# Side-chain choices in a minibinder against SirA

The surface this binder covers on SirA, the sporulation inhibitor of replication protein from Bacillaceae, has two parts. One is an exposed strand edge beside a hydrophobic patch. The other is a helical face that mixes aromatic, polar and acidic side chains. The 70-residue minibinder meets the first with two strands and the second with its helices. All structures and outcomes here are computed, and none comes from a binding measurement.

Target sequence: MREYNIYIIKDDVANDYYGLEAKLFQLFEENRRAKGYLKEVTDQQIRFIIKPVAIGSLDKFIRQQLQDVEGYSCMGNKHFIIMDEMNSQSGLYLDREHITLFSEGAYDAEACFFEVLRKFHPYFMAIDFVHKRYGWLRPIKSLEFVQYP

Starting binder: NVEYIFSKDGSVGVEFRTSTEEDRQEGVIDGKPSSTQTLYEFLRDKLIRKGSLSDEEQELFNLLQEALAR

Predicted starting complex, target first:
């Protein structure tokens, strides 16, 4: 089982923190285990960094993008993709602060959700706290890999 | 430390990096400050470049100054 918290990062933060994504991950990780004053300080840092999820608009966008996809279903603000032939399944849950994505088996189902989300907004960051993985759903500089000497 | 989850159209997929023990250590190990120090320096540098911060940025900047002073 894979679980992702997916946040929308404010435009100026996403651009100005380019190359510092490890520090963003550490902030979210620190906040999860923080108590007292440290929790308060890290909560305010996160509040500054993220944008709220436009639940209604995003819910409608997801339905529109996936309505003809085999294995897709939805109930309220919850969205599901089950790909039995690929042994892949994923569930997506909308909240004001972030999206939660659960996935099992092959990556096909969650990749489908990632493709939809990155069309909605450029600065989604996905965080997997259990495996300590993080990444942007859309590359901020898509040609960066070809610019090395 | 890098994992790719590709989109169905075959374009560049989602690139996942794994946080390392060195990245997670307290203080400045690779020359980069803690998350609190990092955001403080980000706002300080922005203030120097732009001459002002928004009300929200100023409130956060003051909070970070207090946190770092402890």
């Amino acid at each position: 089982m894979r679980e992702y918290n997916i946040y929308i990062i404010k435009d100026d933060v996403a651009n100005d923190y380019y190359g510092l994504e490890a520090k963003l991950f550490q902030l979210f990780e620190e906040n999860r285990r923080a108590k007292g004053y440290l929790k308060e300080v890290t909560d305010q840092q996160i509040r500054f960094i993220i944008k709220p999820v436009a639940i209604g608009s995003l819910d409608k966008f997801i339905r529109q993008q996936l309505q003809d996809v085999e294995g897709y279903s939805c109930m309220g603000n919850k969205h599901f993709i089950i790909m039995d032939e690929m042994n892949s399944q994923s569930g997506l849950y909308l909240d004001r602060e972030h999206i939660t994505l659960f996935s099992e088996g092959a990556y096909d189902a969650e990749a489908c959700f990632f493709e939809v989300l990155r069309k909605f907004h450029p600065y989604f960051m996905a965080i997997d706290f259990v495996h300590k993985r993080y990444g942007w759903l859309r590359p901020i500089k898509s040609l960066e890999f070809v610019q090395y000497p | 430390n890098v994992e790719y989850i590709f989109s169905k159209d075959g374009s560049v997929g989602v690139e996942f990096r794994t946080s390392t023990e060195e990245d997670r250590q307290e203080g400045v190990i690779d020359g980069k400050p803690s998350s609190t120090q990092t955001l403080y320096e980000f706002l300080r540098d922005k203030l120097i470049r732009k001459g002002s911060l928004s009300d929200e940025e100023q409130e956060l900047f003051n909070l970070l100054q207090e946190a770092l002073a402890r």

At the start, binder Arg17 and Ser19 pair their backbones with SirA's Tyr134 and Lys132, while binder Ile5, Val14 and Phe16 gather around SirA's Phe114. The binder's second and third helices lie across target Tyr17, Gln45 and Phe48. Every mutation below is in the binder, and each variant is made from and compared with the current lead, initially the starting design.

1. S7G is expected to leave affinity about the same. In a binder loop, Ser7 rests against SirA's Glu115, whereas glycine only grazes that residue and target Ala111. The serine contact seems to be worth little, and the starting design stays the lead.

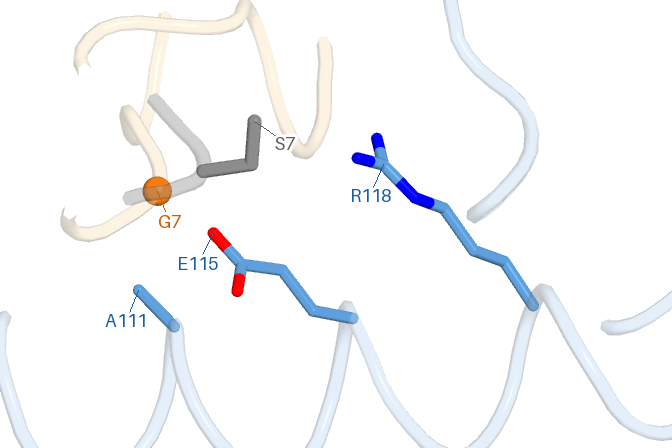
S7G, with the old side chain in gray, the new residue in orange and target Ala111, Glu115 and Arg118 in blue. These views use one predicted model apiece and draw its polar contacts as dashes; the text goes by what most predictions agree on, which may be fewer bonds.

2. T36H/L60Y is expected to reduce affinity. Binder Thr36, in the second helix, hydrogen-bonds to SirA's Gln45, and binder Leu60, in the third, lies against target Gln45 and Phe48. The variant cannot be placed reliably, so its contacts are unknown. Two bulkier rings may crowd this area, but neither can be blamed alone.

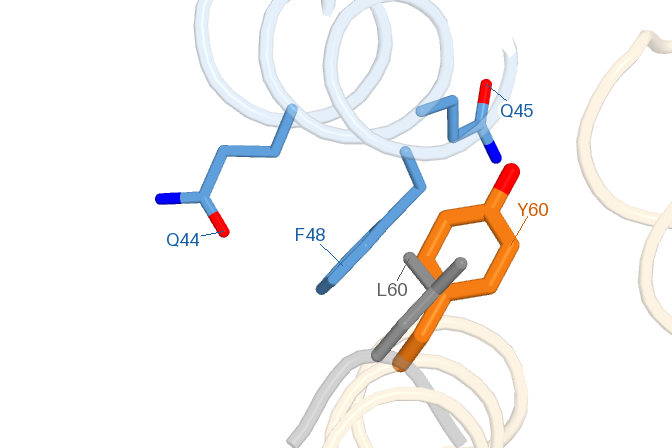
L60Y beside target Gln44, Gln45 and Phe48.

3. With R70Y, expected affinity holds steady. The binder's terminal arginine leans on SirA's Tyr37, while tyrosine finds no lasting partner. Binder Phe42 and Leu43 meanwhile reach target Phe48, so the terminal contact may be either minor or compensated.

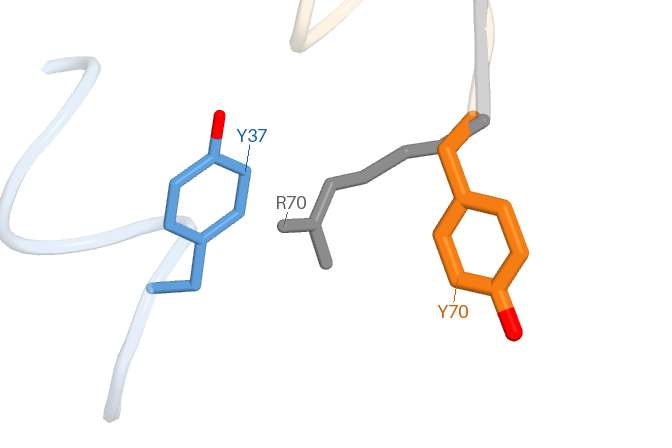
R70Y near target Tyr37.

4. V12L makes no appreciable difference to predicted affinity. This loop position hydrogen-bonds to SirA's Arg118 through its backbone, which leucine does just as valine did. That probably explains why the extra carbon goes unnoticed.

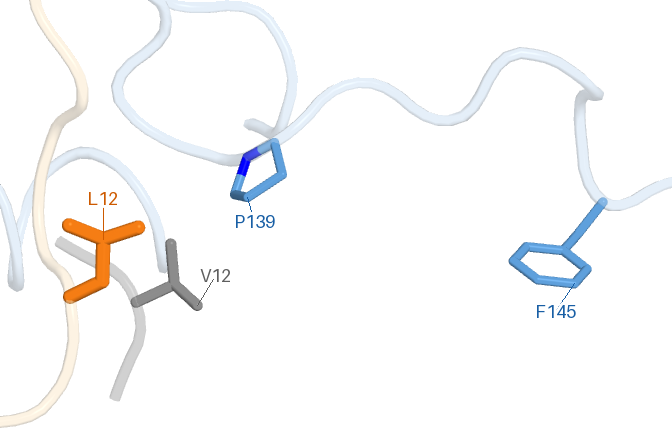
V12L with target Pro139 and Phe145.

5. S35A/L39H is expected to enhance affinity. Both positions are in the second helix. Binder Ala35 keeps serine's packing against SirA's Leu27, and its backbone hydrogen-bonds to target Glu30, serine's former partner, and Gln45. Binder His39 retains leucine's contacts with target Tyr17, Gln45 and Phe48, adds Ile49, and hydrogen-bonds to Tyr17 and Gln45. A ring that both packs and bonds plausibly suits this partly polar site, though the pair leaves the credit undivided. This variant becomes the current lead.

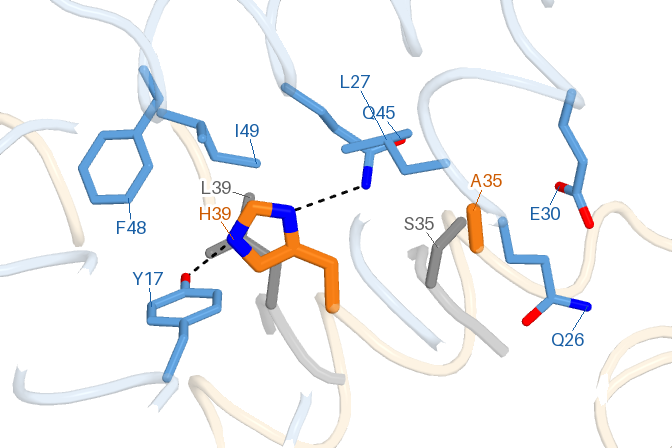
S35A/L39H among target Tyr17, Gln26, Leu27, Glu30, Gln45, Phe48 and Ile49.

6. L60M is expected to enhance affinity further. In the third helix, methionine keeps leucine's contacts with SirA's Gln45 and Phe48 and extends to Gln44. Its longer, unbranched chain may follow this surface more closely. The gain comes even though binder His39 loses touch with target Tyr17, and the mutation is carried forward.

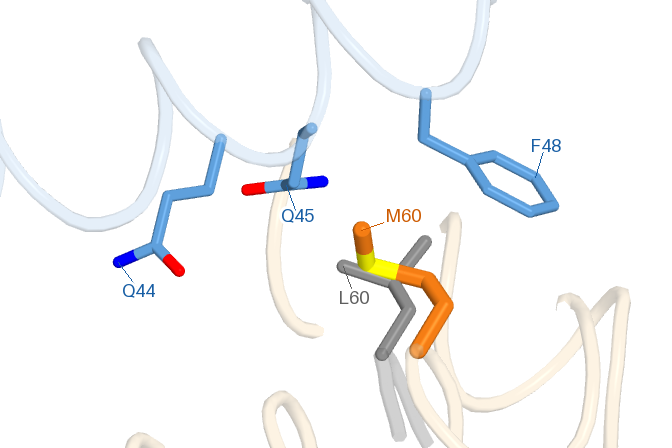
L60M beside target Gln44, Gln45 and Phe48.

7. For R17V, predicted affinity is essentially unchanged. In the second strand, valine preserves both the backbone hydrogen bond and the packing that arginine had with SirA's Tyr134. Strand pairing apparently needs no long, charged side chain here. The current lead keeps its arginine.

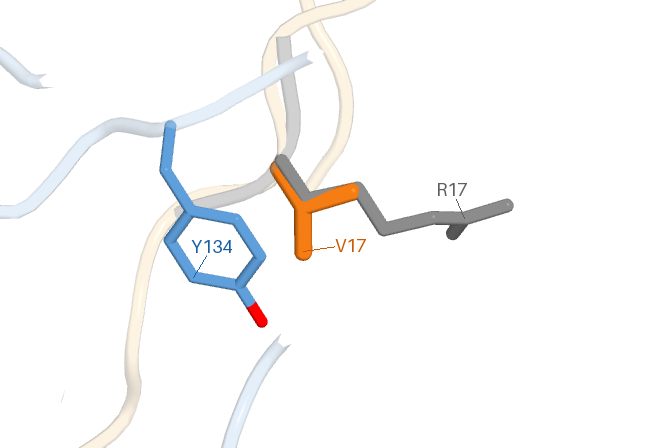
R17V against target Tyr134.

8. E15R/E57R is expected to reduce affinity sharply. Binder Glu15, in the second strand, only brushes SirA's Tyr134, Gly135 and Trp136. Binder Glu57, in the third helix, touches target Phe48 and sits near Asp12 and Asp16, where a positive charge might look attractive. The variant yields no trustworthy pose, however, so contacts cannot explain the loss or assign it to either charge reversal.

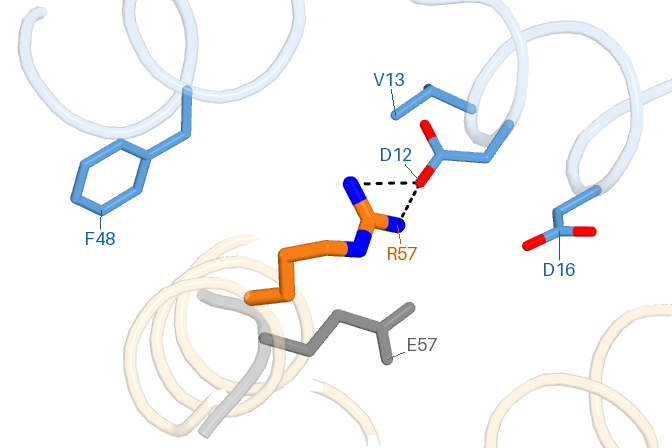
E57R with target Asp12, Val13, Asp16 and Phe48.

9. Y4N/G27H should leave modelled affinity where it is. Position 4, in the first strand, has no stable target contact with either residue. In the first helix, histidine settles against SirA's Lys23 and Gln26, where glycine merely skimmed Gln26. Binder Ile5 and Ser7 each lose a contact, perhaps offsetting the addition.

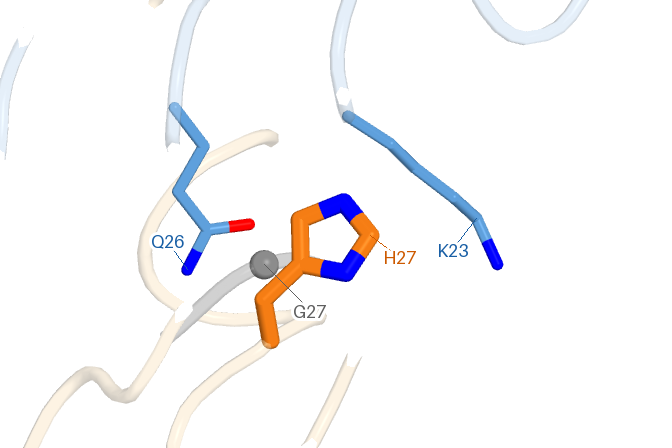
G27H beside target Lys23 and Gln26.

10. F42T is expected to have little effect on affinity. The second-helix phenylalanine spans SirA's Asp16, Tyr17 and Leu20, while threonine reaches only Tyr17. Binder His39 picks up target Ile49. Despite its broad footprint, the aromatic ring appears dispensable, though the current lead retains it.

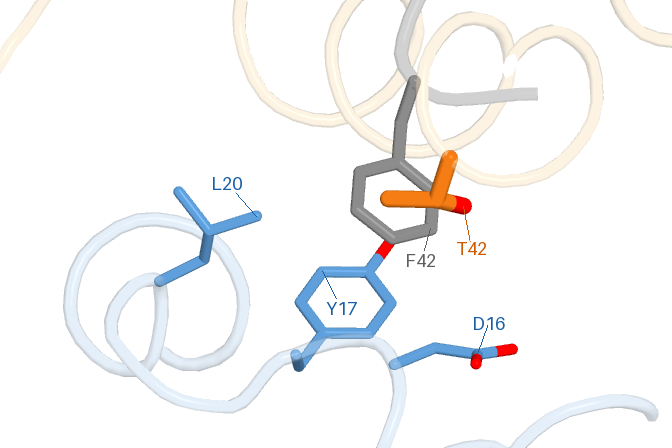
F42T with target Asp16, Tyr17 and Leu20.

11. Predicted affinity stays level with E56D. Shortening this third-helix side chain keeps its charge but draws it almost clear of SirA's Phe48. That particular contact with the ring seems to contribute little.

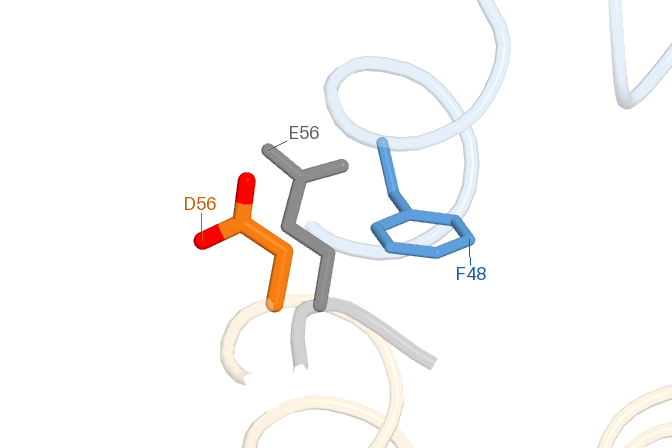
E56D near target Phe48.

12. L64Q is expected to reduce affinity. The third-helix leucine presses against SirA's Gln45, which the new glutamine hardly reaches. Binder Thr36 and His39 also lose their hydrogen bonds to that residue, and new contacts elsewhere do not make up the difference. A nonpolar neighbour may help hold target Gln45 in place for its polar partners.

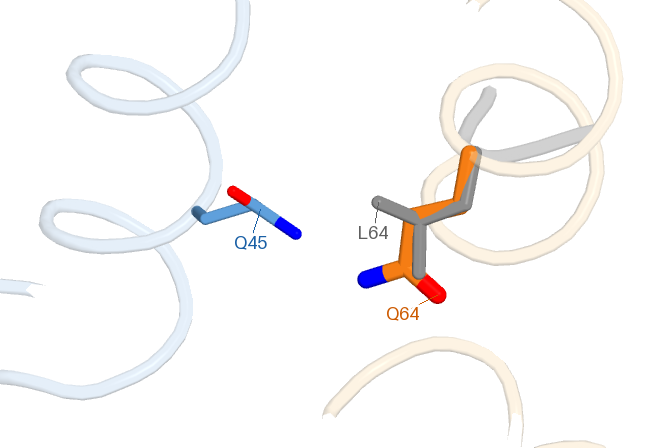
L64Q beside target Gln45.

13. With H39I, a reduction in affinity is expected. Isoleucine still covers SirA's Gln45 and Phe48 and adds Ile49, but it cannot supply histidine's hydrogen bond to Gln45. Binder Ala35 and Thr36 lose hydrogen bonds too. Histidine's flat shape or polarity probably fits better than a branched hydrocarbon, and it stays in the current lead.

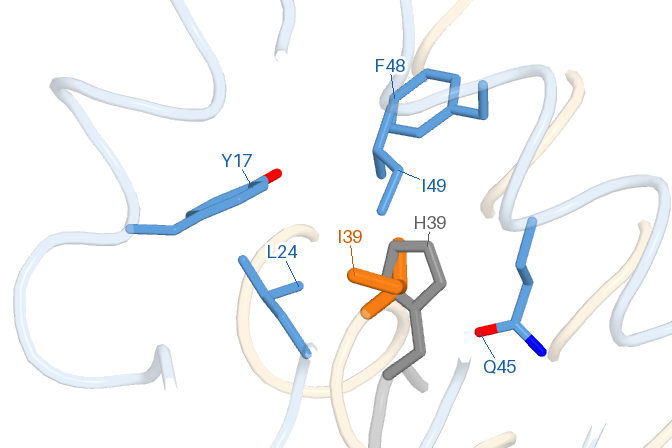
H39I among target Tyr17, Leu24, Gln45, Phe48 and Ile49.

14. R17V/S34R is predicted to be neutral for affinity. Valine again maintains the strand pairing with SirA's Tyr134. At the start of the second helix, arginine lies against target Gln26, where serine made only glancing contact with Gln26 and Glu30. The longer reach brings no evident benefit.

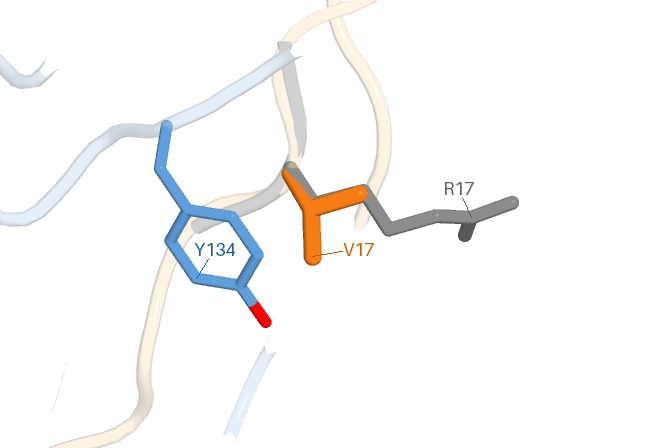
R17V, from R17V/S34R, against target Tyr134.

15. S11E/R17H leaves expected affinity much as it was. In the binder's loop, glutamate gives up serine's hydrogen bond to SirA's Arg118, although neighbouring binder Val12 now rests against that arginine. Binder His17 keeps the backbone bond and packing with target Tyr134, further suggesting a tolerant position.

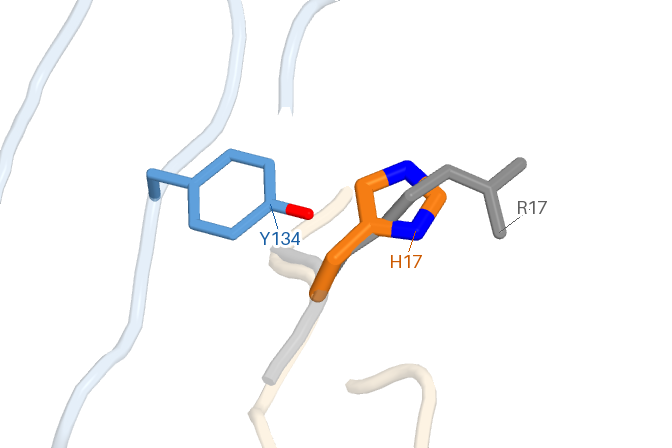
R17H against target Tyr134.

16. No real shift in affinity is predicted for E3N/R70K. In the first strand, asparagine forfeits glutamate's salt bridge with SirA's Arg133, while the terminal lysine takes over arginine's contact with target Tyr37. The salt bridge appears inessential, perhaps because water competes well for these charges.

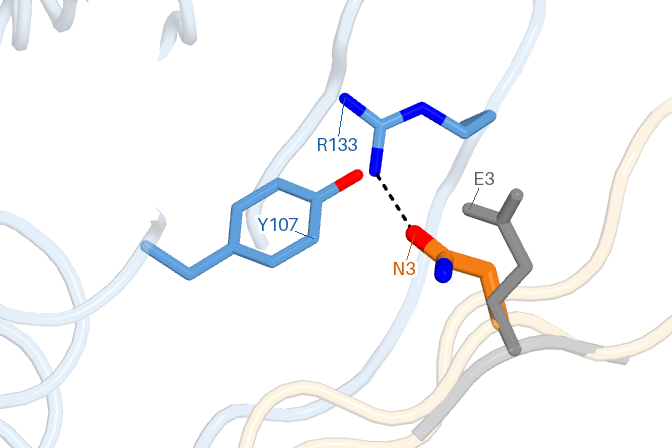
E3N with target Tyr107 and Arg133.

17. L63S is expected to reduce affinity. Leucine in the third helix lies against SirA's Gln44, and the much smaller serine scarcely meets it. Lost nonpolar coverage is a likely cause, and serine's weaker preference for helices could add to it.

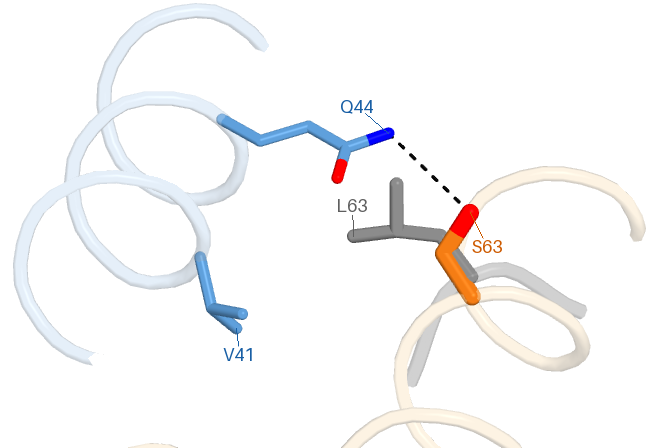
L63S near target Val41 and Gln44.

18. For G13E/M60Q, the expected reduction in affinity is large. Binder Gly13, in a loop, only skirts SirA's Arg118. Glutamate forms a salt bridge and a backbone hydrogen bond with it, but also approaches the like-charged target Glu115, and binder Val12 loses its own bond to the arginine. At binder position 60, glutamine keeps target Phe48 but drops methionine's contacts with Gln44 and Gln45. A disturbed loop, thinner helix packing or both could be responsible.

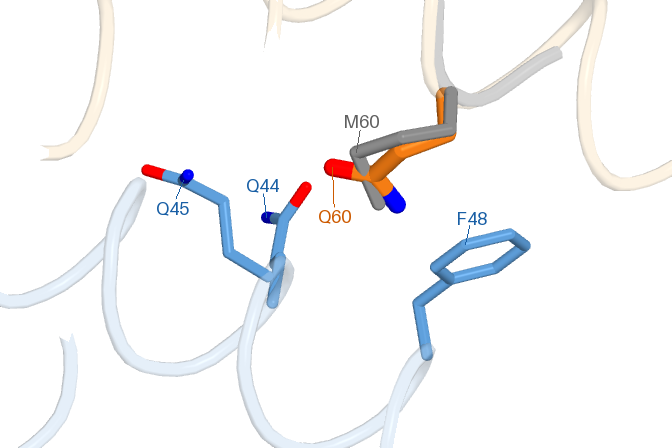
M60Q beside target Gln44, Gln45 and Phe48.

19. S34A is expected to enhance affinity. Serine at the start of the second helix hardly engaged SirA's Gln26 and Glu30, whereas alanine nestles against target Lys23. Binder Ile5, Arg24 and Val28 gain packing, while a few other contacts disappear, including binder Lys46's salt bridge with target Asp16. Since the variant with arginine here was neutral, a small nonpolar group may be what lets the binder settle more favorably. The mutation is kept.

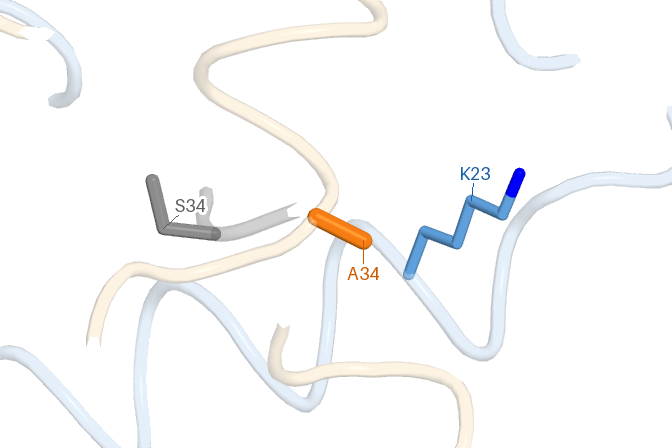
S34A beside target Lys23, with the old binder laid onto the new pose.

## The best design overall

The best design carries S34A/S35A/L39H/L60M. It is expected to bind far better than the start, and its interface is modelled with confidence.

Final binder: NVEYIFSKDGSVGVEFRTSTEEDRQEGVIDGKPAATQTHYEFLRDKLIRKGSLSDEEQEMFNLLQEALAR

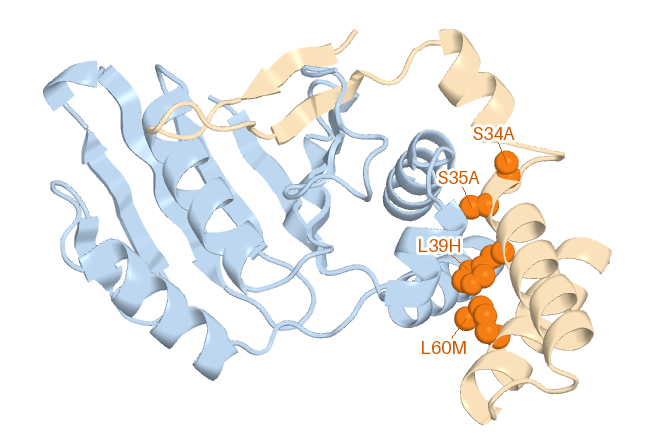
The whole final complex, with SirA in pale blue, the binder in pale orange and the side chains that differ from the start as orange spheres.

## What SirA wants from a binder

The predictions favor close, mostly nonpolar packing around SirA's Gln44, Gln45 and Phe48. On the binder's third helix, that means methionine at 60 and leucines at 63 and 64. On the second helix, they favor alanine at 34 and the combination of alanine at 35 with histidine at 39. In the final model, binder Ala35 and Thr36 hydrogen-bond to target Gln45, while binder His39 simply packs against target Phe48 and Ile49, so its advantage may owe as much to shape as to hydrogen bonding.

At the strand edge, the final design retains backbone pairing with SirA's Lys132 and Tyr134, and binder position 17 accepts arginine, valine or histidine. Hydrophobic binder residues Ile5, Val14 and Phe16 cover target Phe114, though no variant tests them. The binder's terminal residue, its Glu3 salt bridge and its Phe42 ring all appear replaceable.

The predictions argue against serine at binder position 63, glutamine at 64 and isoleucine at 39. They also disfavor T36H/L60Y and, strongly, E15R/E57R and G13E/M60Q, although those warnings apply to the pairs and not to any one mutation within them.